# Fitting an antibody to an ATP-cone domain

A tryptophan on a helix is the most distinctive residue of this site on the ATP-cone domain-containing protein of Culicoidibacter larvae. The binder is an antibody Fv with a heavy chain (HC) and a light chain (LC). All structures here are computed, so every effect on binding is a prediction rather than a measurement.

Target sequence: MSLTVYYHEVIKRDGLRERFDVIKIVNAIQKAAWATGTELDYEVVQQKITAPIERAVTERAMQVEEIQDMVEVALMQEYPKVAKAYILYRDTRNRERAKREAAREQNR

Starting binder: VH: EVKLVESGGGLVKPGGSLKLSCTASGITFSHYYMSWVRQIPEKRLEWVASIAYGGVTFYPDSVKGRFTISRDNVRNILYLQMSSLRSEDTALYYCARRTTLDYWGQGTLVTVSS VL: DIVMTQAAFSNPVTLGTSASISCRSTKSLLEGDGTLYVYWYLQKPGQSPQLLIYQGSKRYSGVPDRFSSSGSGTDFTLRISRVEAEDVGVYYCAQNLEGLLTFGGGTKLEIK

A model of the two together, with the target as the first chain:
Amino acid sequence: MSLTVYYHEVIKRDGLRERFDVIKIVNAIQKAAWATGTELDYEVVQQKITAPIERAVTERAMQVEEIQDMVEVALMQEYPKVAKAYILYRDTRNRERAKREAAREQNR
Amino acid sequence: EVKLVESGGGLVKPGGSLKLSCTASGITFSHYYMSWVRQIPEKRLEWVASIAYGGVTFYPDSVKGRFTISRDNVRNILYLQMSSLRSEDTALYYCARRTTLDYWGQGTLVTVSS
Amino acid sequence: DIVMTQAAFSNPVTLGTSASISCRSTKSLLEGDGTLYVYWYLQKPGQSPQLLIYQGSKRYSGVPDRFSSSGSGTDFTLRISRVEAEDVGVYYCAQNLEGLLTFGGGTKLEIK
Repeated sequence: MSLTVYYHEVIKRDGLRERFDVIKIVNAIQKAAWATGTELDYEVVQQKITAPIERAVTERAMQVEEIQDMVEVALMQEYPKVAKAYILYRDTRNRERAKREAAREQNR
Repeated sequence: EVKLVESGGGLVKPGGSLKLSCTASGITFSHYYMSWVRQIPEKRLEWVASIAYGGVTFYPDSVKGRFTISRDNVRNILYLQMSSLRSEDTALYYCARRTTLDYWGQGTLVTVSS
Repeated sequence: DIVMTQAAFSNPVTLGTSASISCRSTKSLLEGDGTLYVYWYLQKPGQSPQLLIYQGSKRYSGVPDRFSSSGSGTDFTLRISRVEAEDVGVYYCAQNLEGLLTFGGGTKLEIK
């Protein structure tokens, strides 16, 4: 029997599908942690944050927003200060995206 | 035993480039953030760059765009690529483990002079 | 940028007595979780800096308990009880909030 773990796809906001890439999650968390003066422990991130998400993606395809919600919940448990920064960063990006979309609609 | 050894320092003219290396042993290098800190002659310490174990990099404005930190997790080597060097970059450059800087190397001297 | 300020020299101390080294920041380093984001390093003559205290009051592994640190949001003190000859050197405070690591100018501890 194969011991290879297969992940389902991630579904983006526009409906396009892409391969699950745990490194993107790690990089996003590390940027948020840096803003708070927090150094992430390799083992804690692996065991408490990314491994649960990886297990979930083996069960079904997941929306990007679902994965981000899982990251926030896990961060709140392990690194609350980082979780706050992560949430605020995500909210800022969503607001800026909405502004660009509104600007394109007005220029039609 | 944790050991960090810097190399690659030397004399370079303003506007020049230099690449520093730091070889690490006695630790699981790939699991740690790593940093470069410089000591300007006399006493002042200045943070120069950090890199997370996932590869994300961080810089102060004083070197952003001129310096690039990188790592080779197979060889356990930390790098600092410096370009557009200025006289104020003259310093003893330390490699340090983590952003808490809990282990330091001995430093390698960079002198930027005409 | 958060500026860390230290006096360049402390008064020389007699072996076996206590010394205090002060550091001041331009912005509060106390976060809402009660953590004080200040660090202390010692650079002995001819050596690289070494970590003494992290996150305000936590002693790094192997640091003697005669080193302690206290502080408010902008004022910090490193205390050395029973000063020994090996404590001679320059003490730096540092902070890592707002995505920047910045150091004080260092305070030289001298023995009488």

Binder residues carry HC or LC, and residues without a prefix belong to the target. Numbering runs sequentially along each chain. Each design is built on and compared with the reference, the best design so far.

## HC A52G

HC A52, in CDR-H2, rests against target Q30. Were the binder to carry HC A52G, how would it fare against the starting reference?

Likely better, and this design becomes the reference. The glycine hardly reaches Q30, but HC Y33 now meets Q30, and HC Y53 meets V26 and Q30. Removing the methyl group probably lets neighboring side chains settle closer to the helix.

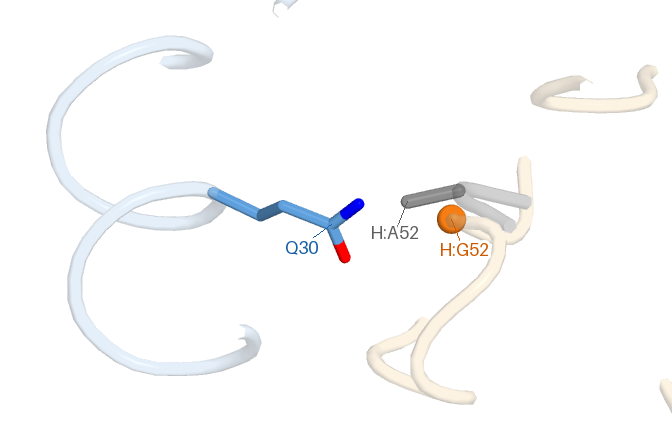
HC A52G beside Q30, with the old side chain gray, the new one orange and target residues blue. Only one of the repeated predictions is pictured each time, with dashes for its possible hydrogen bonds; the discussion ignores those that don't recur across predictions.

## HC G54Q, HC R98T, HC T99D and LC D33L

The HC G54 backbone hydrogen-bonds to N27, and HC R98 forms a salt bridge with E39. HC T99 touches W34 and hydrogen-bonds to E39, while LC D33 grazes K81. What consequence do these substitutions have for binding?

Predicted binding becomes far weaker, and the reference stays. No reliable bound arrangement emerges. Removing a positive charge and adding a negative one beside acidic E39 is a plausible cause, though no substitution is isolated.

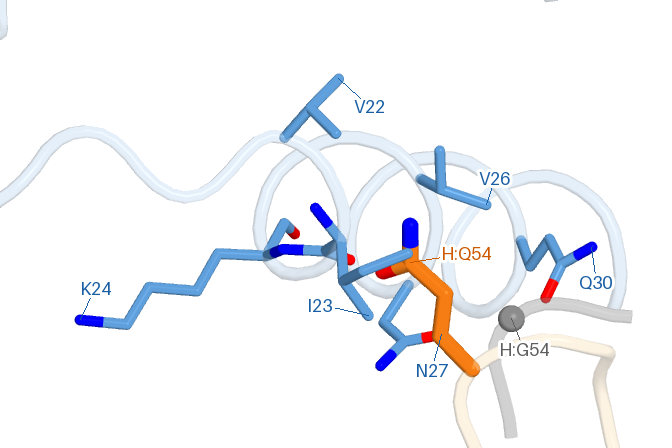
HC G54Q laid onto the reference pose, near I23, V26, N27 and Q30.

## HC Y53F, HC R98K, LC E31D and LC Y37H

HC Y53 lies against V26, Q30 and Y42 and hydrogen-bonds to the L40 backbone. HC R98 pairs with E39, LC E31 skims K81, and LC Y37 touches G37 and hydrogen-bonds to K81. Is this set a good or bad idea for binding?

A good idea: predicted affinity rises, and all four substitutions enter the reference. HC F53 loses the hydrogen bond but adds nonpolar contact with L40 and V45, a patch that suits phenylalanine. HC K98 touches E39 without a salt bridge, LC D31 forms one with K81, and LC H37 keeps only the G37 contact. LC D33 also meets K81, and LC L101 meets W34. No single substitution can take the credit.

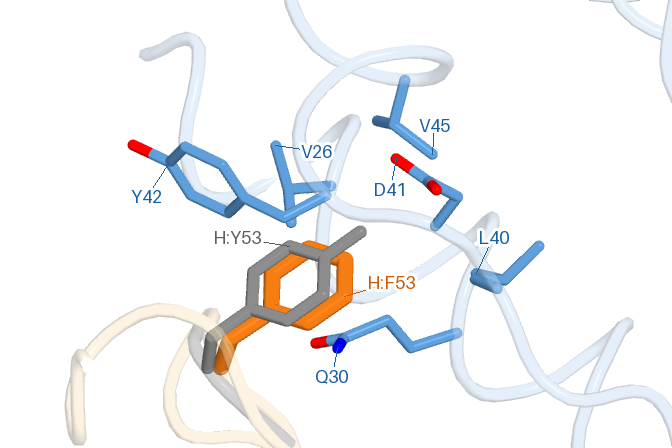
HC Y53F among V26, Q30, L40, Y42 and V45.

## LC L101F

LC L101, in CDR-L3, leans on W34. How would a binder with phenylalanine here compare with the reference?

Likely on par, so leucine stays. The ring finds no lasting contact, and LC H37 and LC N96 let go of G37. A new hydrogen bond from HC Y33 to the Q30 backbone may offset those losses.

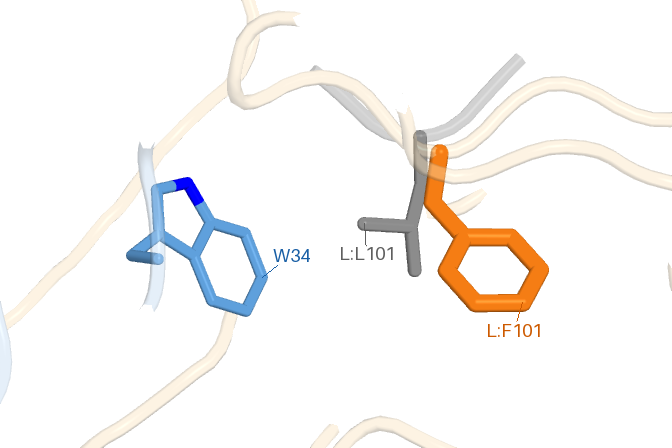
LC L101F beside W34.

## HC F58Y

HC F58, in CDR-H2, lies against K31 and W34. What does adding a hydroxyl through HC F58Y do to binding?

Binding is predicted to weaken, so phenylalanine stays. The tyrosine keeps W34 and hydrogen-bonds to the Q30 backbone, but loses K31. HC G54 and HC V56 lose their backbone bonds to N27, and HC V56 leaves Q30. Accommodating the hydroxyl seems to shift the loop, costing more than the new bond returns.

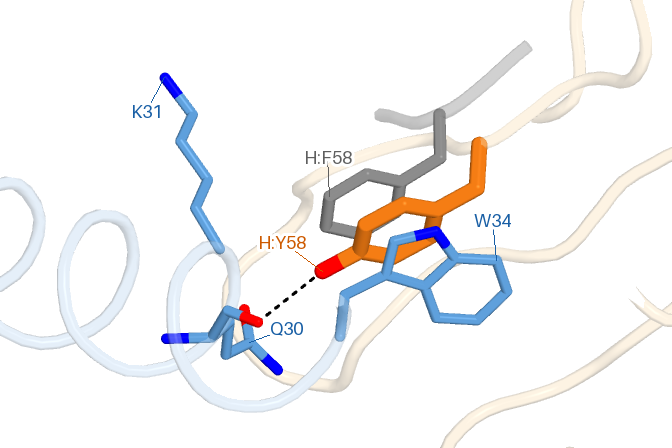
HC F58Y with Q30, K31 and W34.

## LC G99A

LC G99, in CDR-L3, hydrogen-bonds to W34 through its backbone. Alanine here: good idea or bad?

Neither, really. Modeled binding holds steady, and glycine stays. Alanine preserves the bond and adds nonpolar contact with W34, apparently too little to matter.

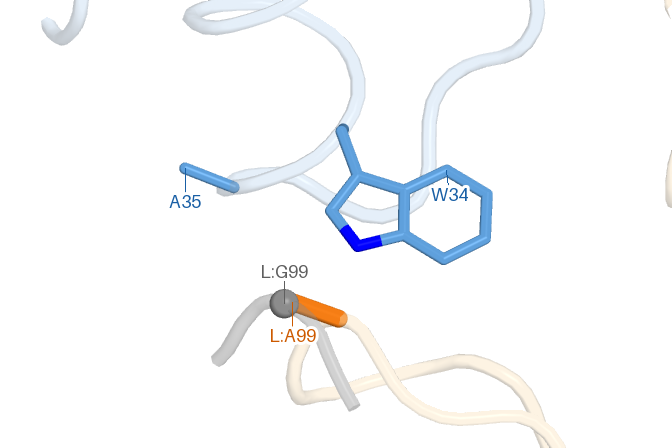
LC G99A beside W34 and A35.

## HC Y33L

HC Y33, in CDR-H1, sits against Q30. Were it leucine, how would the design fare?

Likely better than the reference, which it replaces. The leucine contacts W34 instead, and HC F58 picks up Q30. HC F53 leaves Q30, and hydrogen bonds from HC G54 to Q30 and from LC N96 to G37 disappear. A compact hydrophobic side chain against the tryptophan ring probably outweighs these losses.

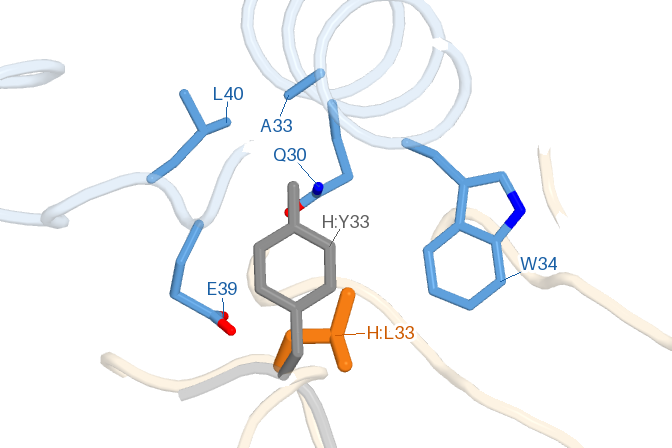
HC Y33L with Q30, A33, W34, E39 and L40.

## LC T35R

LC T35, in CDR-L1, only brushes K81. What effect does arginine here have on binding?

None is predicted, and the reference stands. The arginine makes no persistent target contact, so its charge presumably stays in solvent, clear of the lysine.

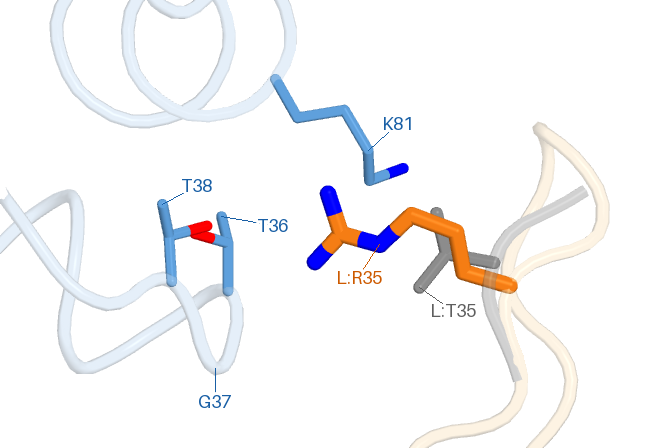
LC T35R near T36, G37, T38 and K81.

## LC D31Y

LC D31, in CDR-L1, lies against K81 and forms a salt bridge with it. Is tyrosine a good or bad trade?

Neither: predicted binding holds, and aspartate stays. The tyrosine still touches K81, and LC T35 gains a hydrogen bond to that lysine, which may compensate for the lost salt bridge.

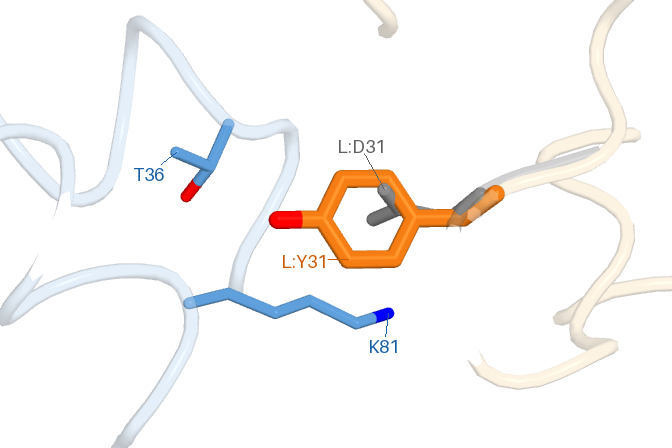
LC D31Y beside T36 and K81.

## HC H31E, HC S50W, HC G52T and HC G55Q

HC H31 contacts Y42 and HC S50 contacts W34, while HC G52 and HC G55 just skim Q30 and N27, respectively. How would a binder with all four substitutions fare?

Likely far worse than the reference, so none is kept. The binder cannot be placed on the target with confidence. Three larger side chains in CDR-H2 may crowd the helix, but their effects cannot be separated from each other or from HC H31E.

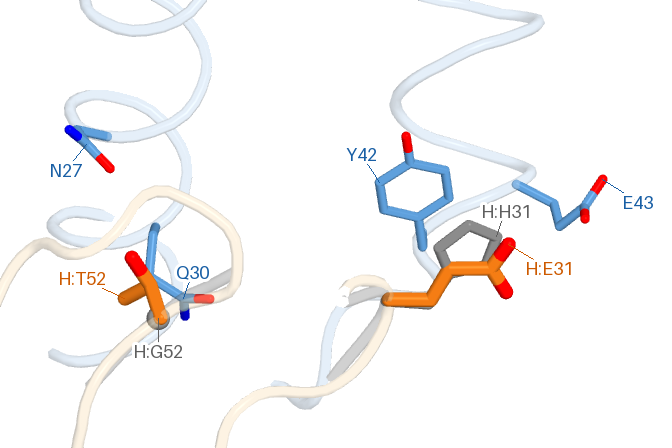
HC H31E and HC G52T laid onto the reference pose, with N27, Q30, Y42 and E43.

## HC G52R

HC G52 makes only glancing contact with Q30. What follows for binding when it alone becomes arginine?

Computed binding becomes far weaker, and glycine stays. No dependable complex is modeled. This substitution suffices for the loss, which suggests that the loop lies too near the helix to admit a long side chain. A residue with little contact does not necessarily have room to grow.

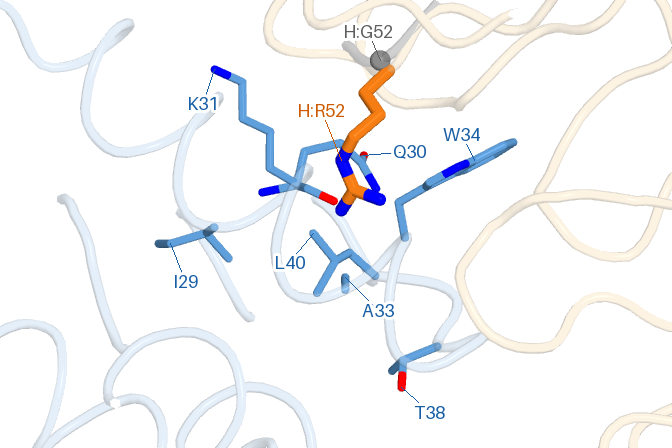
HC G52R laid onto the reference pose, near Q30, A33, W34 and L40.

## LC H37Y

LC H37, in CDR-L1, rests on target G37. Restoring the starting tyrosine: good idea or bad?

Neither, as expected affinity is about the same, and histidine stays. Tyrosine exchanges the G37 contact for a hydrogen bond to K81. The even trade hints that LC Y37H contributes little to the earlier group's gain.

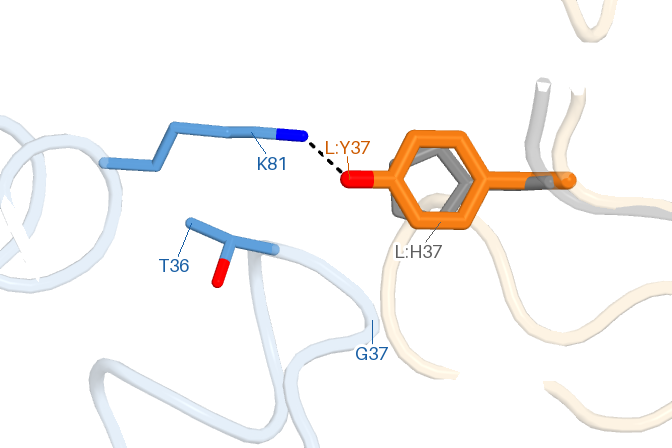
LC H37Y with T36, G37 and K81.

## LC T35V

LC T35 sits at the fringe of K81. With a similarly shaped but nonpolar valine, how would the binder fare?

Likely level with the reference, which is retained. Valine has no stable target contact, and LC D33 loses its salt bridge to K81. That pairing appears dispensable, at least with LC D31 present.

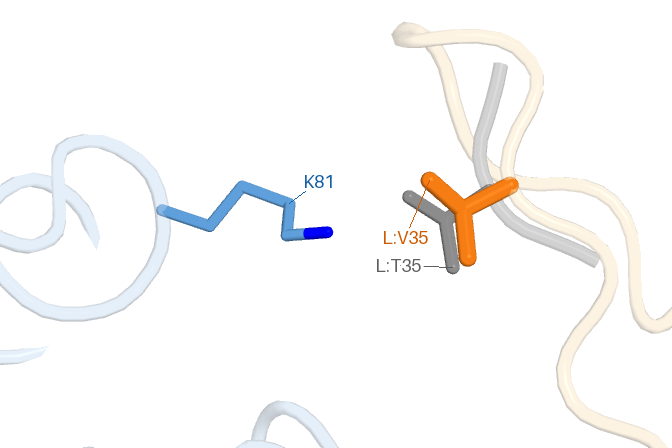
LC T35V near K81.

## HC H31Y, HC G52N, LC D33E and LC E98I

HC H31 touches Y42, and LC D33 forms a salt bridge with K81. HC G52 scarcely reaches Q30, and LC E98 grazes A35. What do these substitutions together mean for binding?

It is predicted to become far weaker, and the reference stays. HC Y31 keeps Y42 and hydrogen-bonds to E43, while HC N52 presses against Q30. LC E33 touches K81 without the salt bridge, and LC I98 only brushes W34 and A35. HC F53 loses V26, and the backbone bonds from HC G54 and HC V56 to N27 vanish. Asparagine may push CDR-H2 off the helix, consistent with the other variants at this position, though it is not tested alone.

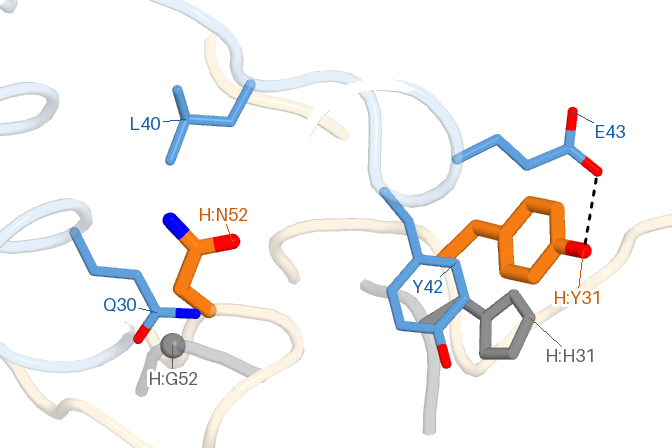
HC H31Y and HC G52N with Q30, L40, Y42 and E43.

## LC L97I

LC L97, in CDR-L3, has marginal contact with T36. Does isoleucine help or hurt?

Neither, by prediction, so leucine stays. Isoleucine holds no consistent contact, and moving the branch point probably matters little for a side chain so weakly engaged.

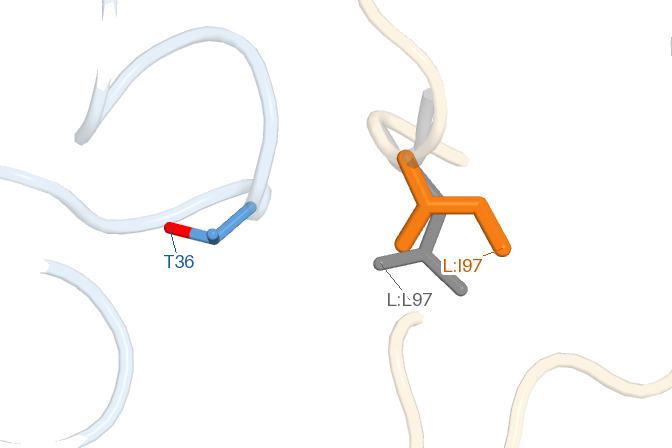
LC L97I near T36.

## HC S50E, HC G54Y, LC Y39R and LC G99A

HC S50 touches W34, and LC Y39 skims G37. The backbones of HC G54 and LC G99 hydrogen-bond to N27 and W34, respectively. How would a binder carrying this set compare with the reference?

Likely far worse, and the set is dropped. HC Y54 reaches I23 and V26 and hydrogen-bonds to Y42, but both it and HC V56 lose their backbone bonds to N27. HC F53 trades V26 for Q30. HC E50 hardly meets W34, HC L33 leaves it, and LC A99 touches it without the hydrogen bond. LC R39 finds no regular partner. Since LC G99A alone appears neutral, a charge beside the tryptophan or a displaced CDR-H2 is a likelier cause, though neither is isolated.

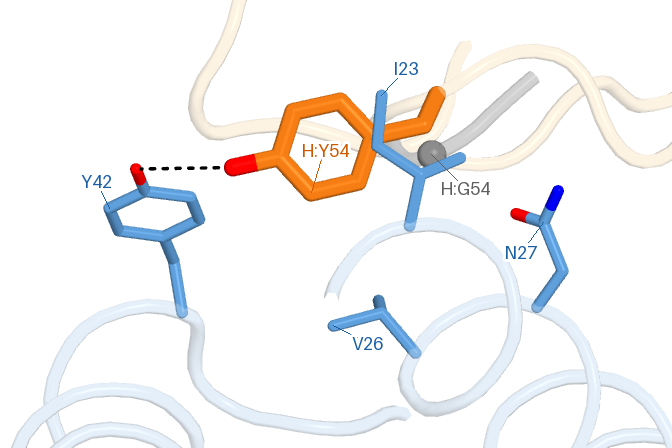
HC G54Y with I23, V26, N27 and Y42.

## The resulting binder

The best design overall is the one formed by adding HC Y33L to HC A52G, HC Y53F, HC R98K, LC E31D and LC Y37H. It is predicted to bind far better than the start, with a confidently modeled interface.

Final binder: VH: EVKLVESGGGLVKPGGSLKLSCTASGITFSHYLMSWVRQIPEKRLEWVASIGFGGVTFYPDSVKGRFTISRDNVRNILYLQMSSLRSEDTALYYCARKTTLDYWGQGTLVTVSS VL: DIVMTQAAFSNPVTLGTSASISCRSTKSLLDGDGTLHVYWYLQKPGQSPQLLIYQGSKRYSGVPDRFSSSGSGTDFTLRISRVEAEDVGVYYCAQNLEGLLTFGGGTKLEIK

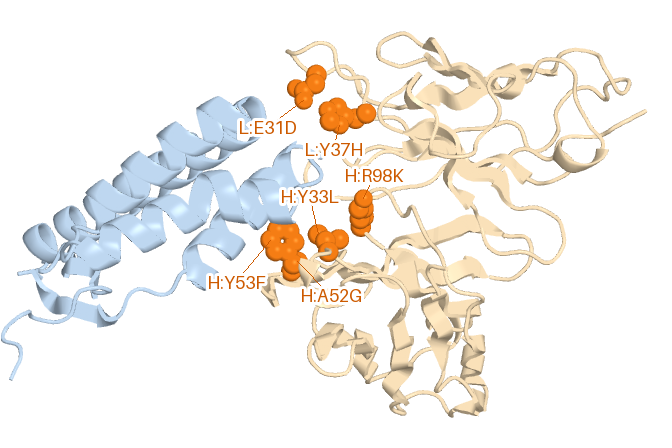
The whole final complex, with the target pale blue, the binder pale orange and side chains that differ from the start as orange spheres.

## What does this target want from a binder?

The predictions favor an uncharged, largely hydrophobic surround for W34, supplied by HC L33, HC W47, HC S50, HC F58, HC T99 and LC L101, with a backbone hydrogen bond from LC G99. Leucine is preferred to tyrosine at HC 33, and phenylalanine to tyrosine at HC 58.

They also favor a close-fitting CDR-H2: glycine at HC 52, backbone bonds from HC G54 and HC V56 to N27, and a nonpolar ring at HC 53 over V26, L40, Y42 and V45. Acidic E39 is met by HC K98 and by hydrogen bonds from HC T99 and HC T100. LC D31 and LC D33 pair with K81, although the light chain is forgiving, and every substitution tried there alone leaves predicted binding about level.

The clearest things to avoid are bulk at HC 52 and new contacts gained at the expense of the N27 bonds. Acidic side chains beside E39 or W34 also look unfavorable, though that evidence comes only from combined substitutions.